Biochemist: The target is an enoyl-CoA hydratase/isomerase family protein from Alphaproteobacteria, possibly just one domain of it: MNATNPQMHQELERAFPEIGRDPDCNVVILTGEGRCFSAGGDIVDMRDRLDDHVRWLEAMREARAILYNVVDLPQPLICKVNGAATGLGSTLALFSDIIVAKDTAKIADTHVNVGLVAGDGGAVIWPAIIGHARAKLYLLTGKPITGKEAAEIGLITEAVPAEALDARVQEIAETIAALPAVAVKLTKKSINMDLRQKLDTMIEAHLGYETMSHLSLDHREAINAFADKRTPVFTGK

The starting design is an 83-residue minibinder: MEIEIYFKNKKEAKKYLKKLTLIFEKEFKNPNPTEEELIKMLKSGKFKGIIGAIMLLLLYRIRKGKDEPVSFKFKKGILTITV

The predicted pose of the binder on its target:
């Protein structure tokens, strides 16, 4: 089951602003069902978008909107990373406030592996959290990182064994929910002013670069090779 | 207010949506609003906050025919969304 299909992005885009306006909601937990937090992009949808510029532009608008919705959400957002996290869903998790992962979960930004720029938030958030040197390794290779490794280098807040994940996330959420909501929400806003400035400065250019890569022959080759279960042949064009 | 909703498919989503609209019955002039009337009321701000967000997600899944599980749990100021 593909957890990051286009409809899921539209659902999240619409829901977060309403949640943000609820004075009785003090903290939000977002998680996936089963073994997967976010399975990455749908290959059928990616193939459909190769020649559908209107659908591609709408996807870019949706990606921009959800990033801002996460950053601007007044309540702390805790992402419980219960399993594999790739695609836009993993990027959204990294833009959230507190990220607790199962220690064996695999987190990756695989844009380059399909011939795309990591322009829908990845190139903003990875360097912001772990610095340029480490971000370049993961973003330029698509190399996955385990929850344990991610916590060790500071990419996420912490990693725990699978059986401890629910309890640990709940404990953090309850701690926050017991605190003064105005102070909590405005402290998050104060911290996020720097992140918001980075997003404002970079995201339009980054989405433009991703659109340039979407038009590349190598992106088309990557998508078709994956769909055909063959090894791609890249030419640099 | 405490909410705990889990549904596996479109049929259960319709059941929970109907249940929620009955809770807010005083907000409807028509006891049997169409899906489009519900969307209009949600966008106008008639259903705000957590309830509005849940109704938007349920309506969206019904319109798009999604049969993927989803749950919402809201208790003591904590909203958990499982998708």
């Amino acid at each position: 089951m593909n957890a990051t299909n286009p409809q899921m992005h539209q659902e999240l885009e619409r829901a977060f602003p309403e949640i943000g306006r609820d004075p009785d909601c003090n903290v939000v937990i977002l998680t996936g069902e089963g073994r997967c937090f976010s399975a990455g992009g749908d290959i059928v949808d990616m193939r459909d978008r190769l020649d559908d510029h209107v659908r591609w532009l709408e996807a870019m608008r949706e990606a921009r909107a959800i990033l801002y919705n996460v950053v601007d959400l007044p309540q702390p957002l805790i992402c419980k990373v219960n399993g594999a996290a790739t695609g836009l869903g993993s990027t959204l998790a990294l833009f959230s406030d507190i990220i607790v992962a199962k220690d064996t979960a695999k987190i990756a930004d695989t844009h380059v592996n399909v011939g795309l720029v990591a322009g829908d938030g990845g190139a903003v958030i990875w360097p912001a959290i772990i610095g340029h040197a480490r971000a370049k390794l993961y973003l330029l290779t698509g190399k996955p990182i385990t929850g344990k490794e991610a916590a060790e280098i500071g990419l996420i807040t912490e990693a725990v064994p699978a059986e401890a994940l629910d309890a640990r996330v709940q404990e953090i959420a309850e701690t926050i929910a017991a605190l003064p909501a105005v102070a909590v929400k405005l402290t998050k806003k104060s911290i996020n002013m720097d992140l918001r400035q980075k997003l404002d400065t970079m995201i339009e250019a980054h989405l433009g670069y991703e659109t340039m890569s979407h038009l590349s022959l190598d992106h088309r080759e990557a998508i078709n090779a994956f769909a055909d279960k063959r090894t791609p042949v890249f030419t640099g064009k | 207010m405490e909410i705990e909703i889990y549904f596996k498919n479109k049929k259960e989503a319709k059941k929970y949506l109907k249940k929620l609209t009955l809770i807010f019955e005083k907000e409807f002039k028509n006891p049997n609003p169409t899906e489009e009337e519900l969307i209009k009321m949600l966008k106008s701000g008639k259903f705000k906050g957590i309830i509005g967000a849940i109704m938007l997600l349920l309506l969206y899944r019904i319109r798009k025919g999604k049969d993927e599980p989803v749950s919402f749990k809201f208790k003591k100021g904590i909203l958990t969304i499982t998708v």

How does it sit?

Structural biologist: Every structure and outcome here comes from computation, not from experimental measurement. The binder's third strand pairs with the target's strand, with Leu79, Ile81 and Val83 making backbone hydrogen bonds along target Val27 to Glu33. Its third helix lies against a target helix: Ala53 meets target Ala15 and Ile19, and Arg61 forms a salt bridge with target Glu11. At the head of the binder's helix, Ile50 rests on target Asp22 and Cys25.

Biochemist: What does Asn32→Thr/Lys46→Arg do to the binder?

Structural biologist: Predicted affinity increases, making this the running best. Neither loop position holds a steady target contact before or after, so the effect may be indirect. Binder Glu35 gains a salt bridge to target Arg14, Leu42 meets target Glu18, and the Phe47 backbone bonds to target Arg21, while Gly49 loses its backbone bond to target Glu18.

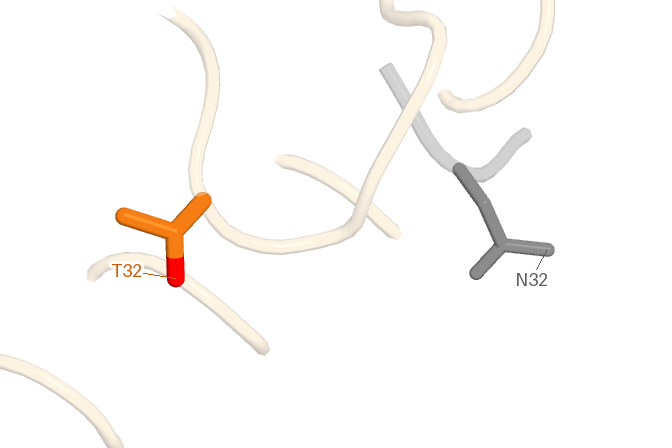
Asn32→Thr, with the old binder laid onto the new pose and no target residue near enough to draw; close-ups show old side chains in gray, new ones in orange and target residues in blue. These views use one predicted model apiece and draw its polar contacts as dashes; the discussion ignores those that don't recur across predictions.

Biochemist: What about Gly52→Lys/Arg63→Lys, both in the third helix?

Structural biologist: Predicted affinity decreases. Gly52 only grazes target Glu18, whereas lysine lies against it and forms a salt bridge; position 63 stays out of contact. But the pose shifts, and the contacts just gained by binder Glu35, Leu42 and Phe47 disappear. The new charge pair apparently does not repay the rearrangement.

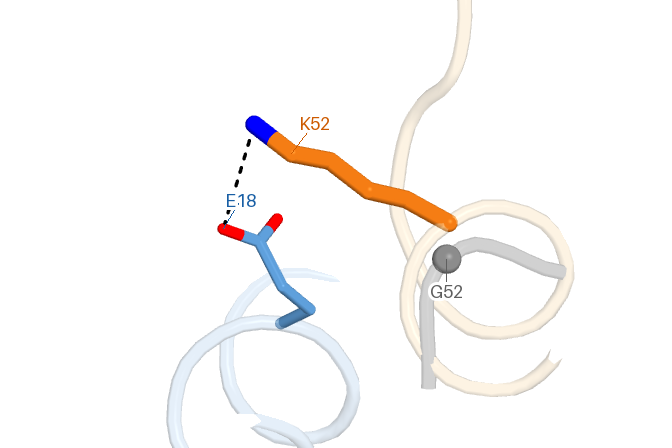
Gly52→Lys beside target Glu18.

Biochemist: And Ala53→Tyr/Leu56→Tyr, on the same helix?

Structural biologist: There is a large decrease in predicted affinity. Ala53 fits against target Ala15 and Ile19; tyrosine gives up Ile19 and spreads over Arg14, Ala15 and Glu18. Position 56 keeps touching target Arg14, but binder Glu35, Leu42 and Phe47 again let go. I suspect the rings are too bulky to fit between the helices.

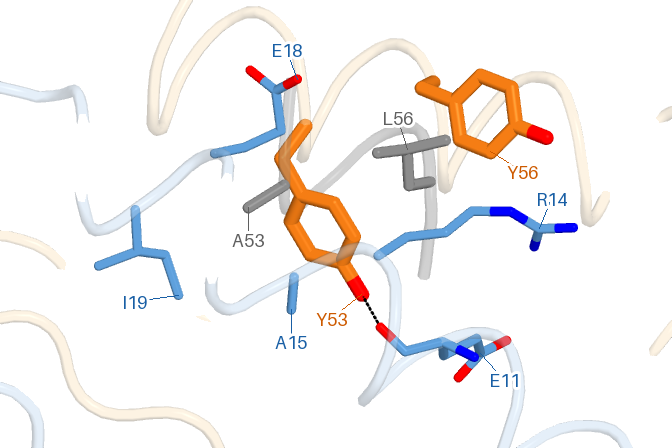
Ala53→Tyr/Leu56→Tyr with target Glu11, Arg14, Ala15, Glu18 and Ile19.

Biochemist: How does Glu68→Ala/Leu79→Met fare?

Structural biologist: Predicted affinity decreases sharply, and the binder can no longer be placed reliably. In the running best, Glu68 merely brushes target Asn2, while Leu79 rests on target Ile19 and anchors the strand pairing. Flexible methionine may fill that spot less well, though the two changes cannot be separated.

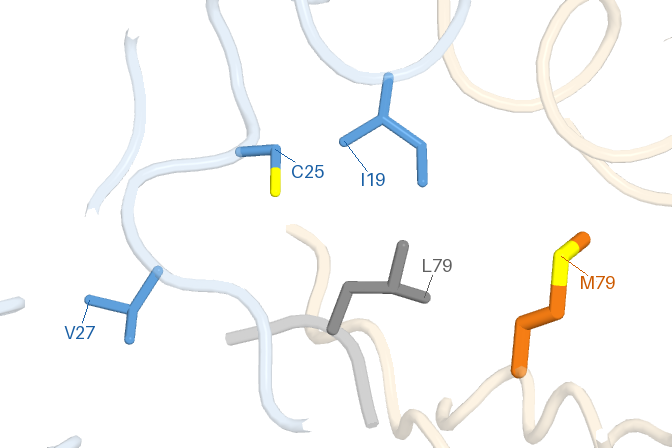
Leu79→Met, laid onto the earlier design's pose, with target Ile19, Cys25 and Val27.

Biochemist: Suppose the variant is Glu68→Pro/Val83→Ile?

Structural biologist: It brings a steep decrease in predicted affinity. Isoleucine keeps valine's contacts with target Met8 and Thr31 and adds Leu30 and Asn2, while Pro68 makes no lasting contact. Farther off, binder Leu42 and Phe47 detach, and Lys48 loses a salt bridge to target Asp24. Proline may distort its loop, or isoleucine may crowd the strand's end.

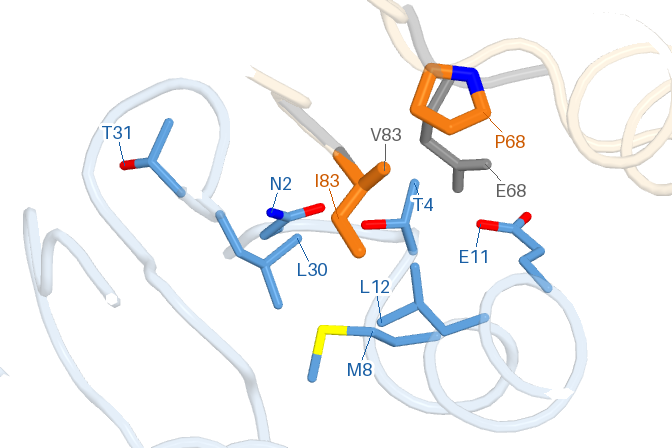
Glu68→Pro/Val83→Ile with target Asn2, Thr4, Met8, Glu11, Leu12, Leu30 and Thr31.

Biochemist: What happens with Leu79→Tyr/Val83→Gln?

Structural biologist: Predicted affinity decreases greatly, leaving no trustworthy pose. The original side chains lie against target Ile19 and Met8, both nonpolar. Each replacement brings a polar group, which would be costly to bury without a hydrogen-bonding partner.

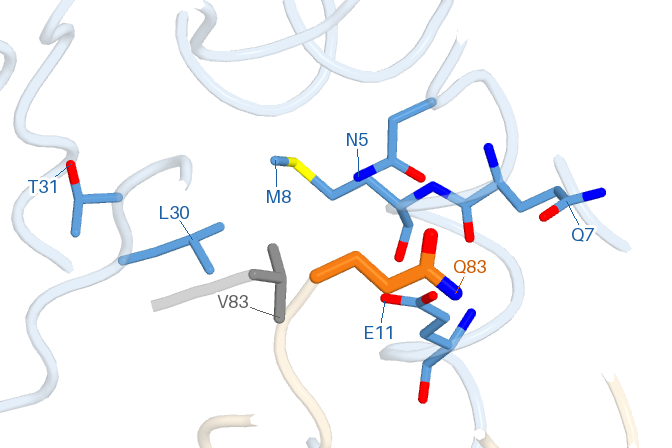
Val83→Gln, laid onto the earlier design's pose, with target Asn5, Gln7, Met8, Glu11, Leu30 and Thr31.

Biochemist: And Lys66→Ala/Ile81→Leu?

Structural biologist: Predicted affinity is essentially unchanged, so the running best stays. Loop position 66 only skims the target with either residue. Leu81 loses isoleucine's contact with target Leu30 but preserves the backbone bonds to Ile29 and Thr31. The Glu35, Leu42 and Phe47 contacts vanish here too, as Gly49 regains target Glu18, so losing them cannot by itself explain the earlier decreases.

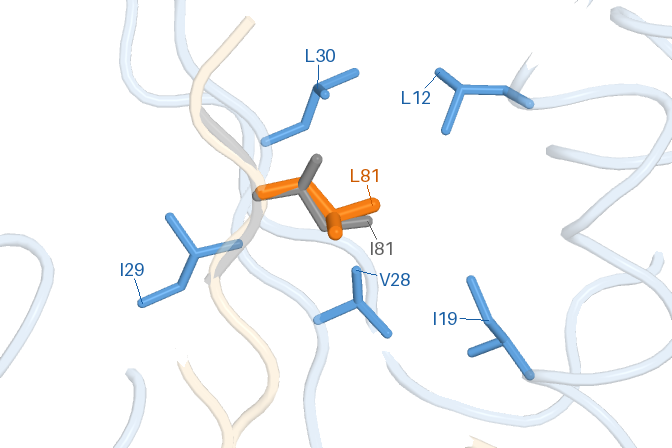
Ile81→Leu with target Leu12, Ile19, Val28, Ile29 and Leu30.

Biochemist: What comes of Phe47→Ala/Leu79→Glu?

Structural biologist: A large decrease in predicted affinity, with no dependable binding arrangement. Phe47 reaches target Arg21 through its backbone, which alanine could also offer. The likelier problem is a carboxylate where leucine covers hydrophobic target Ile19.

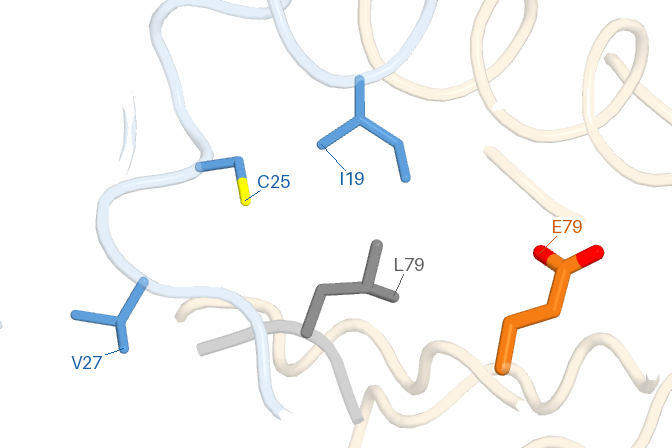
Leu79→Glu, laid onto the earlier design's pose, with target Ile19, Cys25 and Val27.

Biochemist: How about Glu35→Ile/Gly52→Arg?

Structural biologist: Predicted affinity decreases steeply, and the placement is uncertain. Isoleucine cannot replace Glu35's salt bridge to target Arg14, and arginine puts a long side chain where glycine sits close to target Glu18. Either could contribute.

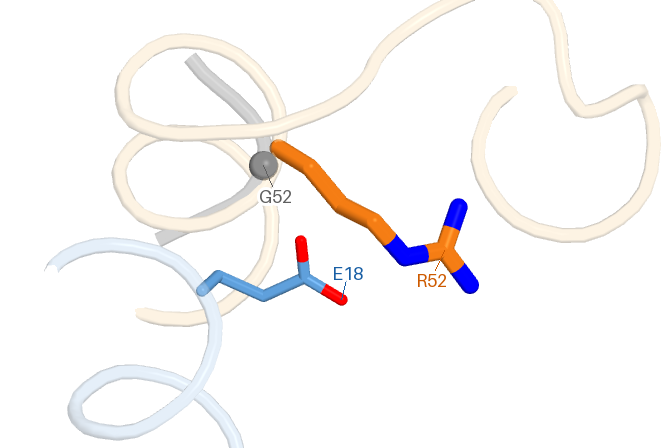
Gly52→Arg beside target Glu18.

Biochemist: And Phe47→Ser/Leu79→Phe?

Structural biologist: Predicted affinity increases, and both changes join the running best. Ser47 hydrogen-bonds to target Glu18, replacing the backbone bond to Arg21. Phe79 keeps leucine's contact with target Ile19 and the pairing with Val27 and Ile29. Binder Lys48 and Gly49 lose their links to target Asp24 and Asp22. A rigid ring without tyrosine's hydroxyl plausibly suits this nonpolar patch, though the gain belongs to the pair.

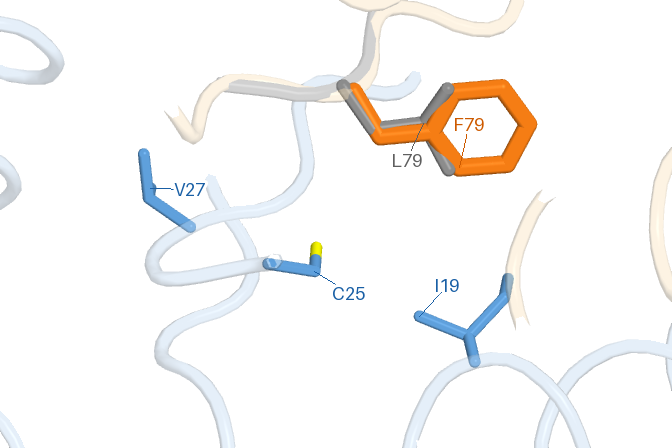
Leu79→Phe with target Ile19, Cys25 and Val27.

Biochemist: What does Gly52→Lys/Arg63→Lys do on this background?

Structural biologist: Once more, predicted affinity decreases. Where glycine has no steady contact, Lys52 forms a salt bridge with target Glu18, but Ser47 loses its hydrogen bond to that residue. Position 63 remains uninvolved. Lysine seems to compete with the binder's own loop for the glutamate.

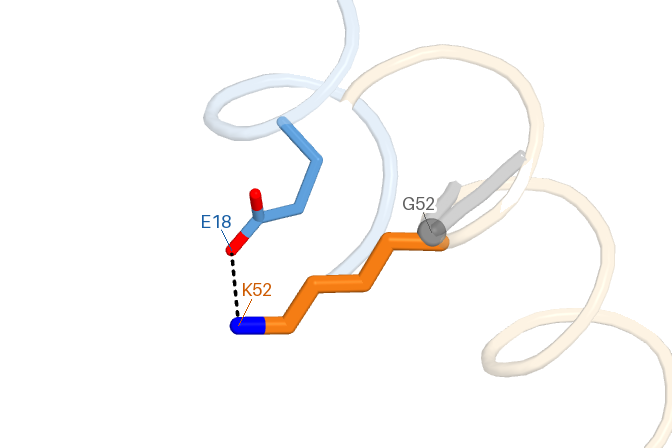
Gly52→Lys next to target Glu18.

Biochemist: What about Leu56→Tyr/Thr80→Ile?

Structural biologist: The decrease in predicted affinity is large. Position 80 touches target Ile29 either way. Tyr56 extends beyond leucine's partner, target Arg14, to Glu11, Ala15 and Glu18. Although binder Leu59 and Tyr60 gain contacts, Leu57 and Arg61 stop packing against target Glu11, and Ser47 loses its bond. The ring probably unseats the helix, consistent with the earlier Tyr56 variant.

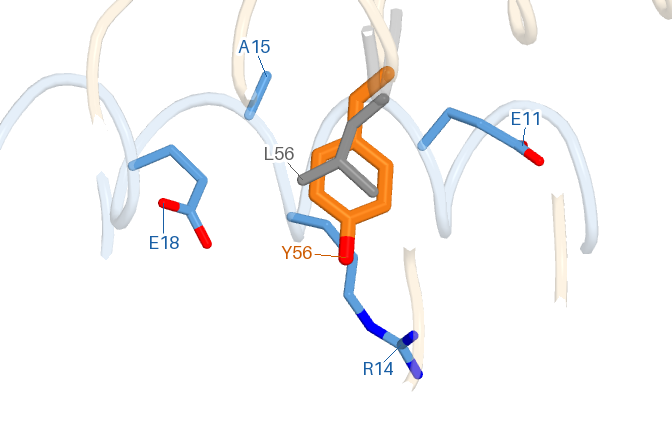
Leu56→Tyr with target Glu11, Arg14, Ala15 and Glu18.

Biochemist: And Glu35→Asp/Ser47→Gly?

Structural biologist: Predicted affinity decreases heavily. Position 35 now has no steady contact as either acid. Glycine loses serine's hydrogen bond to target Glu18, and distant Val83 comes off target Met8. Removing the hydroxyl and loosening the loop may both matter, and aspartate could also weaken the binder's second helix.

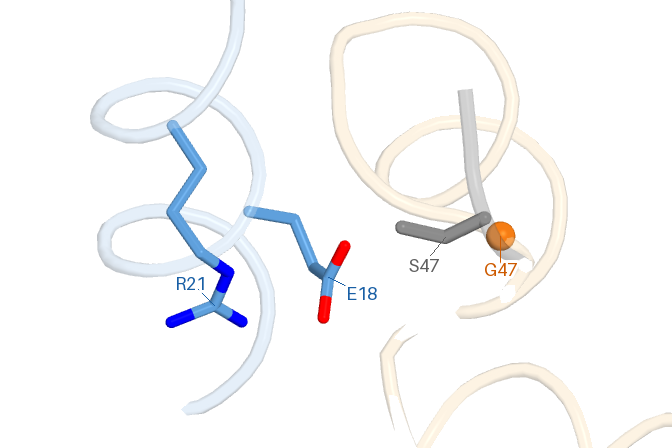
Ser47→Gly with target Glu18 and Arg21.

Biochemist: What if it is Glu35→Asp/Val83→Asn?

Structural biologist: That gives a decrease in predicted affinity. Asn83 keeps the backbone bonds to target Thr31 and Glu33 but loses valine's contact with Met8, as one might expect of a polar side chain. Binder Ser47 and Pro69 also lose their hold on target Glu18 and Glu33. Asp35 makes no contact, but it appears in this variant and the previous one, so it may share responsibility.

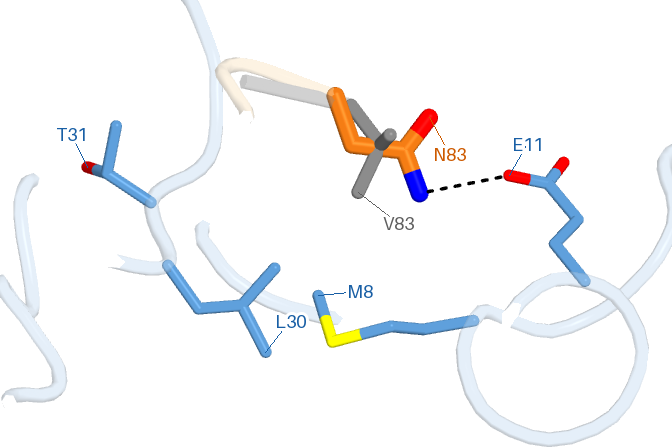
Val83→Asn with target Met8, Glu11, Leu30 and Thr31.

Biochemist: How does Ile50→Ala/Ile81→Ser turn out?

Structural biologist: Predicted affinity decreases drastically, and no convincing pose emerges. Ile50 covers target Ile19, Asp22 and Cys25, and Ile81 lies against target Leu30. Shrinking both presumably strips hydrophobic support from the helix and the strand at once.

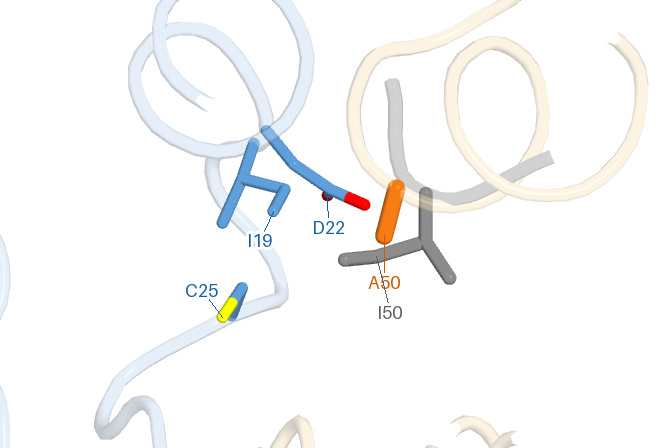
Ile50→Ala with target Ile19, Asp22 and Cys25.

Biochemist: And Phe7→Ile/Phe28→Leu, in the binder's first strand and first helix?

Structural biologist: Here predicted affinity increases, and the variant becomes the running best. Neither position contacts the target steadily, before or after. Binder Gly49 regains its backbone bond to target Glu18, and Tyr60 and Lys64 settle against target Pro6, while Leu57 leaves target Ala15. The smaller side chains may repack the binder itself, but the contacts do not establish a cause.

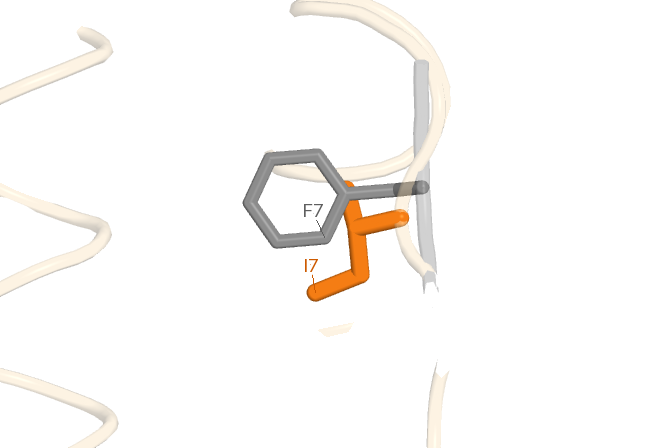
Phe7→Ile, with no target residue near enough to draw.

Biochemist: What does Gly52→Ala/Arg61→Tyr do?

Structural biologist: Predicted affinity decreases. Tyr61 touches target Met8 but gives up arginine's salt bridge to Glu11. Ala52 presses on target Glu18, which glycine only grazes, and binder Ser47 and Lys48 lose their bonds to that glutamate. New contacts from Glu35, Gly49 and Leu57 do not compensate. Even a methyl group may crowd this spot, though the lost salt bridge could matter as much.

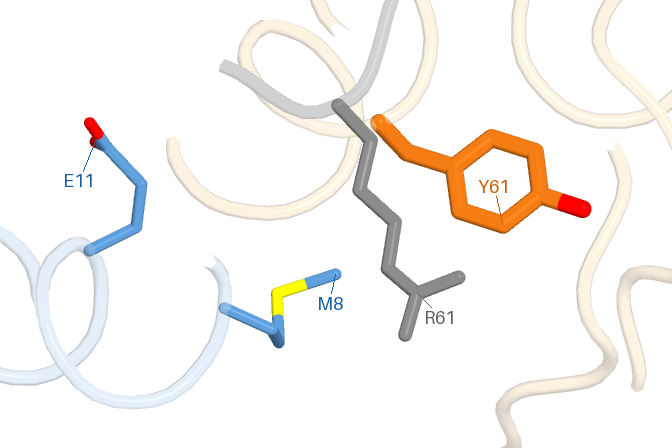
Arg61→Tyr with target Met8 and Glu11.

Biochemist: Which design is best overall?

Structural biologist: The one carrying Phe7→Ile/Phe28→Leu/Asn32→Thr/Lys46→Arg/Phe47→Ser/Leu79→Phe. Its predicted affinity is far above that of the start, and its interface is modelled with confidence.

Its sequence is: MEIEIYIKNKKEAKKYLKKLTLIFEKELKNPTPTEEELIKMLKSGRSKGIIGAIMLLLLYRIRKGKDEPVSFKFKKGIFTITV

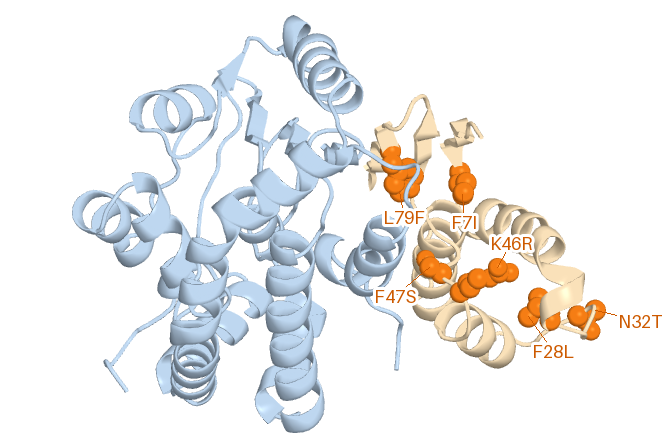
The whole final complex, with the target in pale blue, the binder in pale orange and the side chains that differ from the start as orange spheres.

Biochemist: So what does this target want from a binder?

Structural biologist: The predictions favor a paired strand with nonpolar side chains: Phe79 on target Ile19, isoleucine or leucine at 81 near target Leu30, and Val83 on target Met8. Binder Ile78 adds contact with target Ile29, Ala173, Glu174 and Ala177.

Alongside it, they favor a close-fitting helix, with hydrophobic Ile50, small Gly52 and Ala53, Leu56 against target Arg14, and positively charged Arg61 paired with target Glu11. Target Glu18 is best met by the binder's loop, through Ser47 and the backbones of Lys48 and Gly49. Positions away from the interface deserve attention too.

Since changes come in pairs, individual preferences remain inferences. Still, the predictions argue against polar or charged residues at 79, 81 and 83, methionine at 79, tyrosine at 53 or 56, and anything larger than glycine at 52, even when it adds a salt bridge.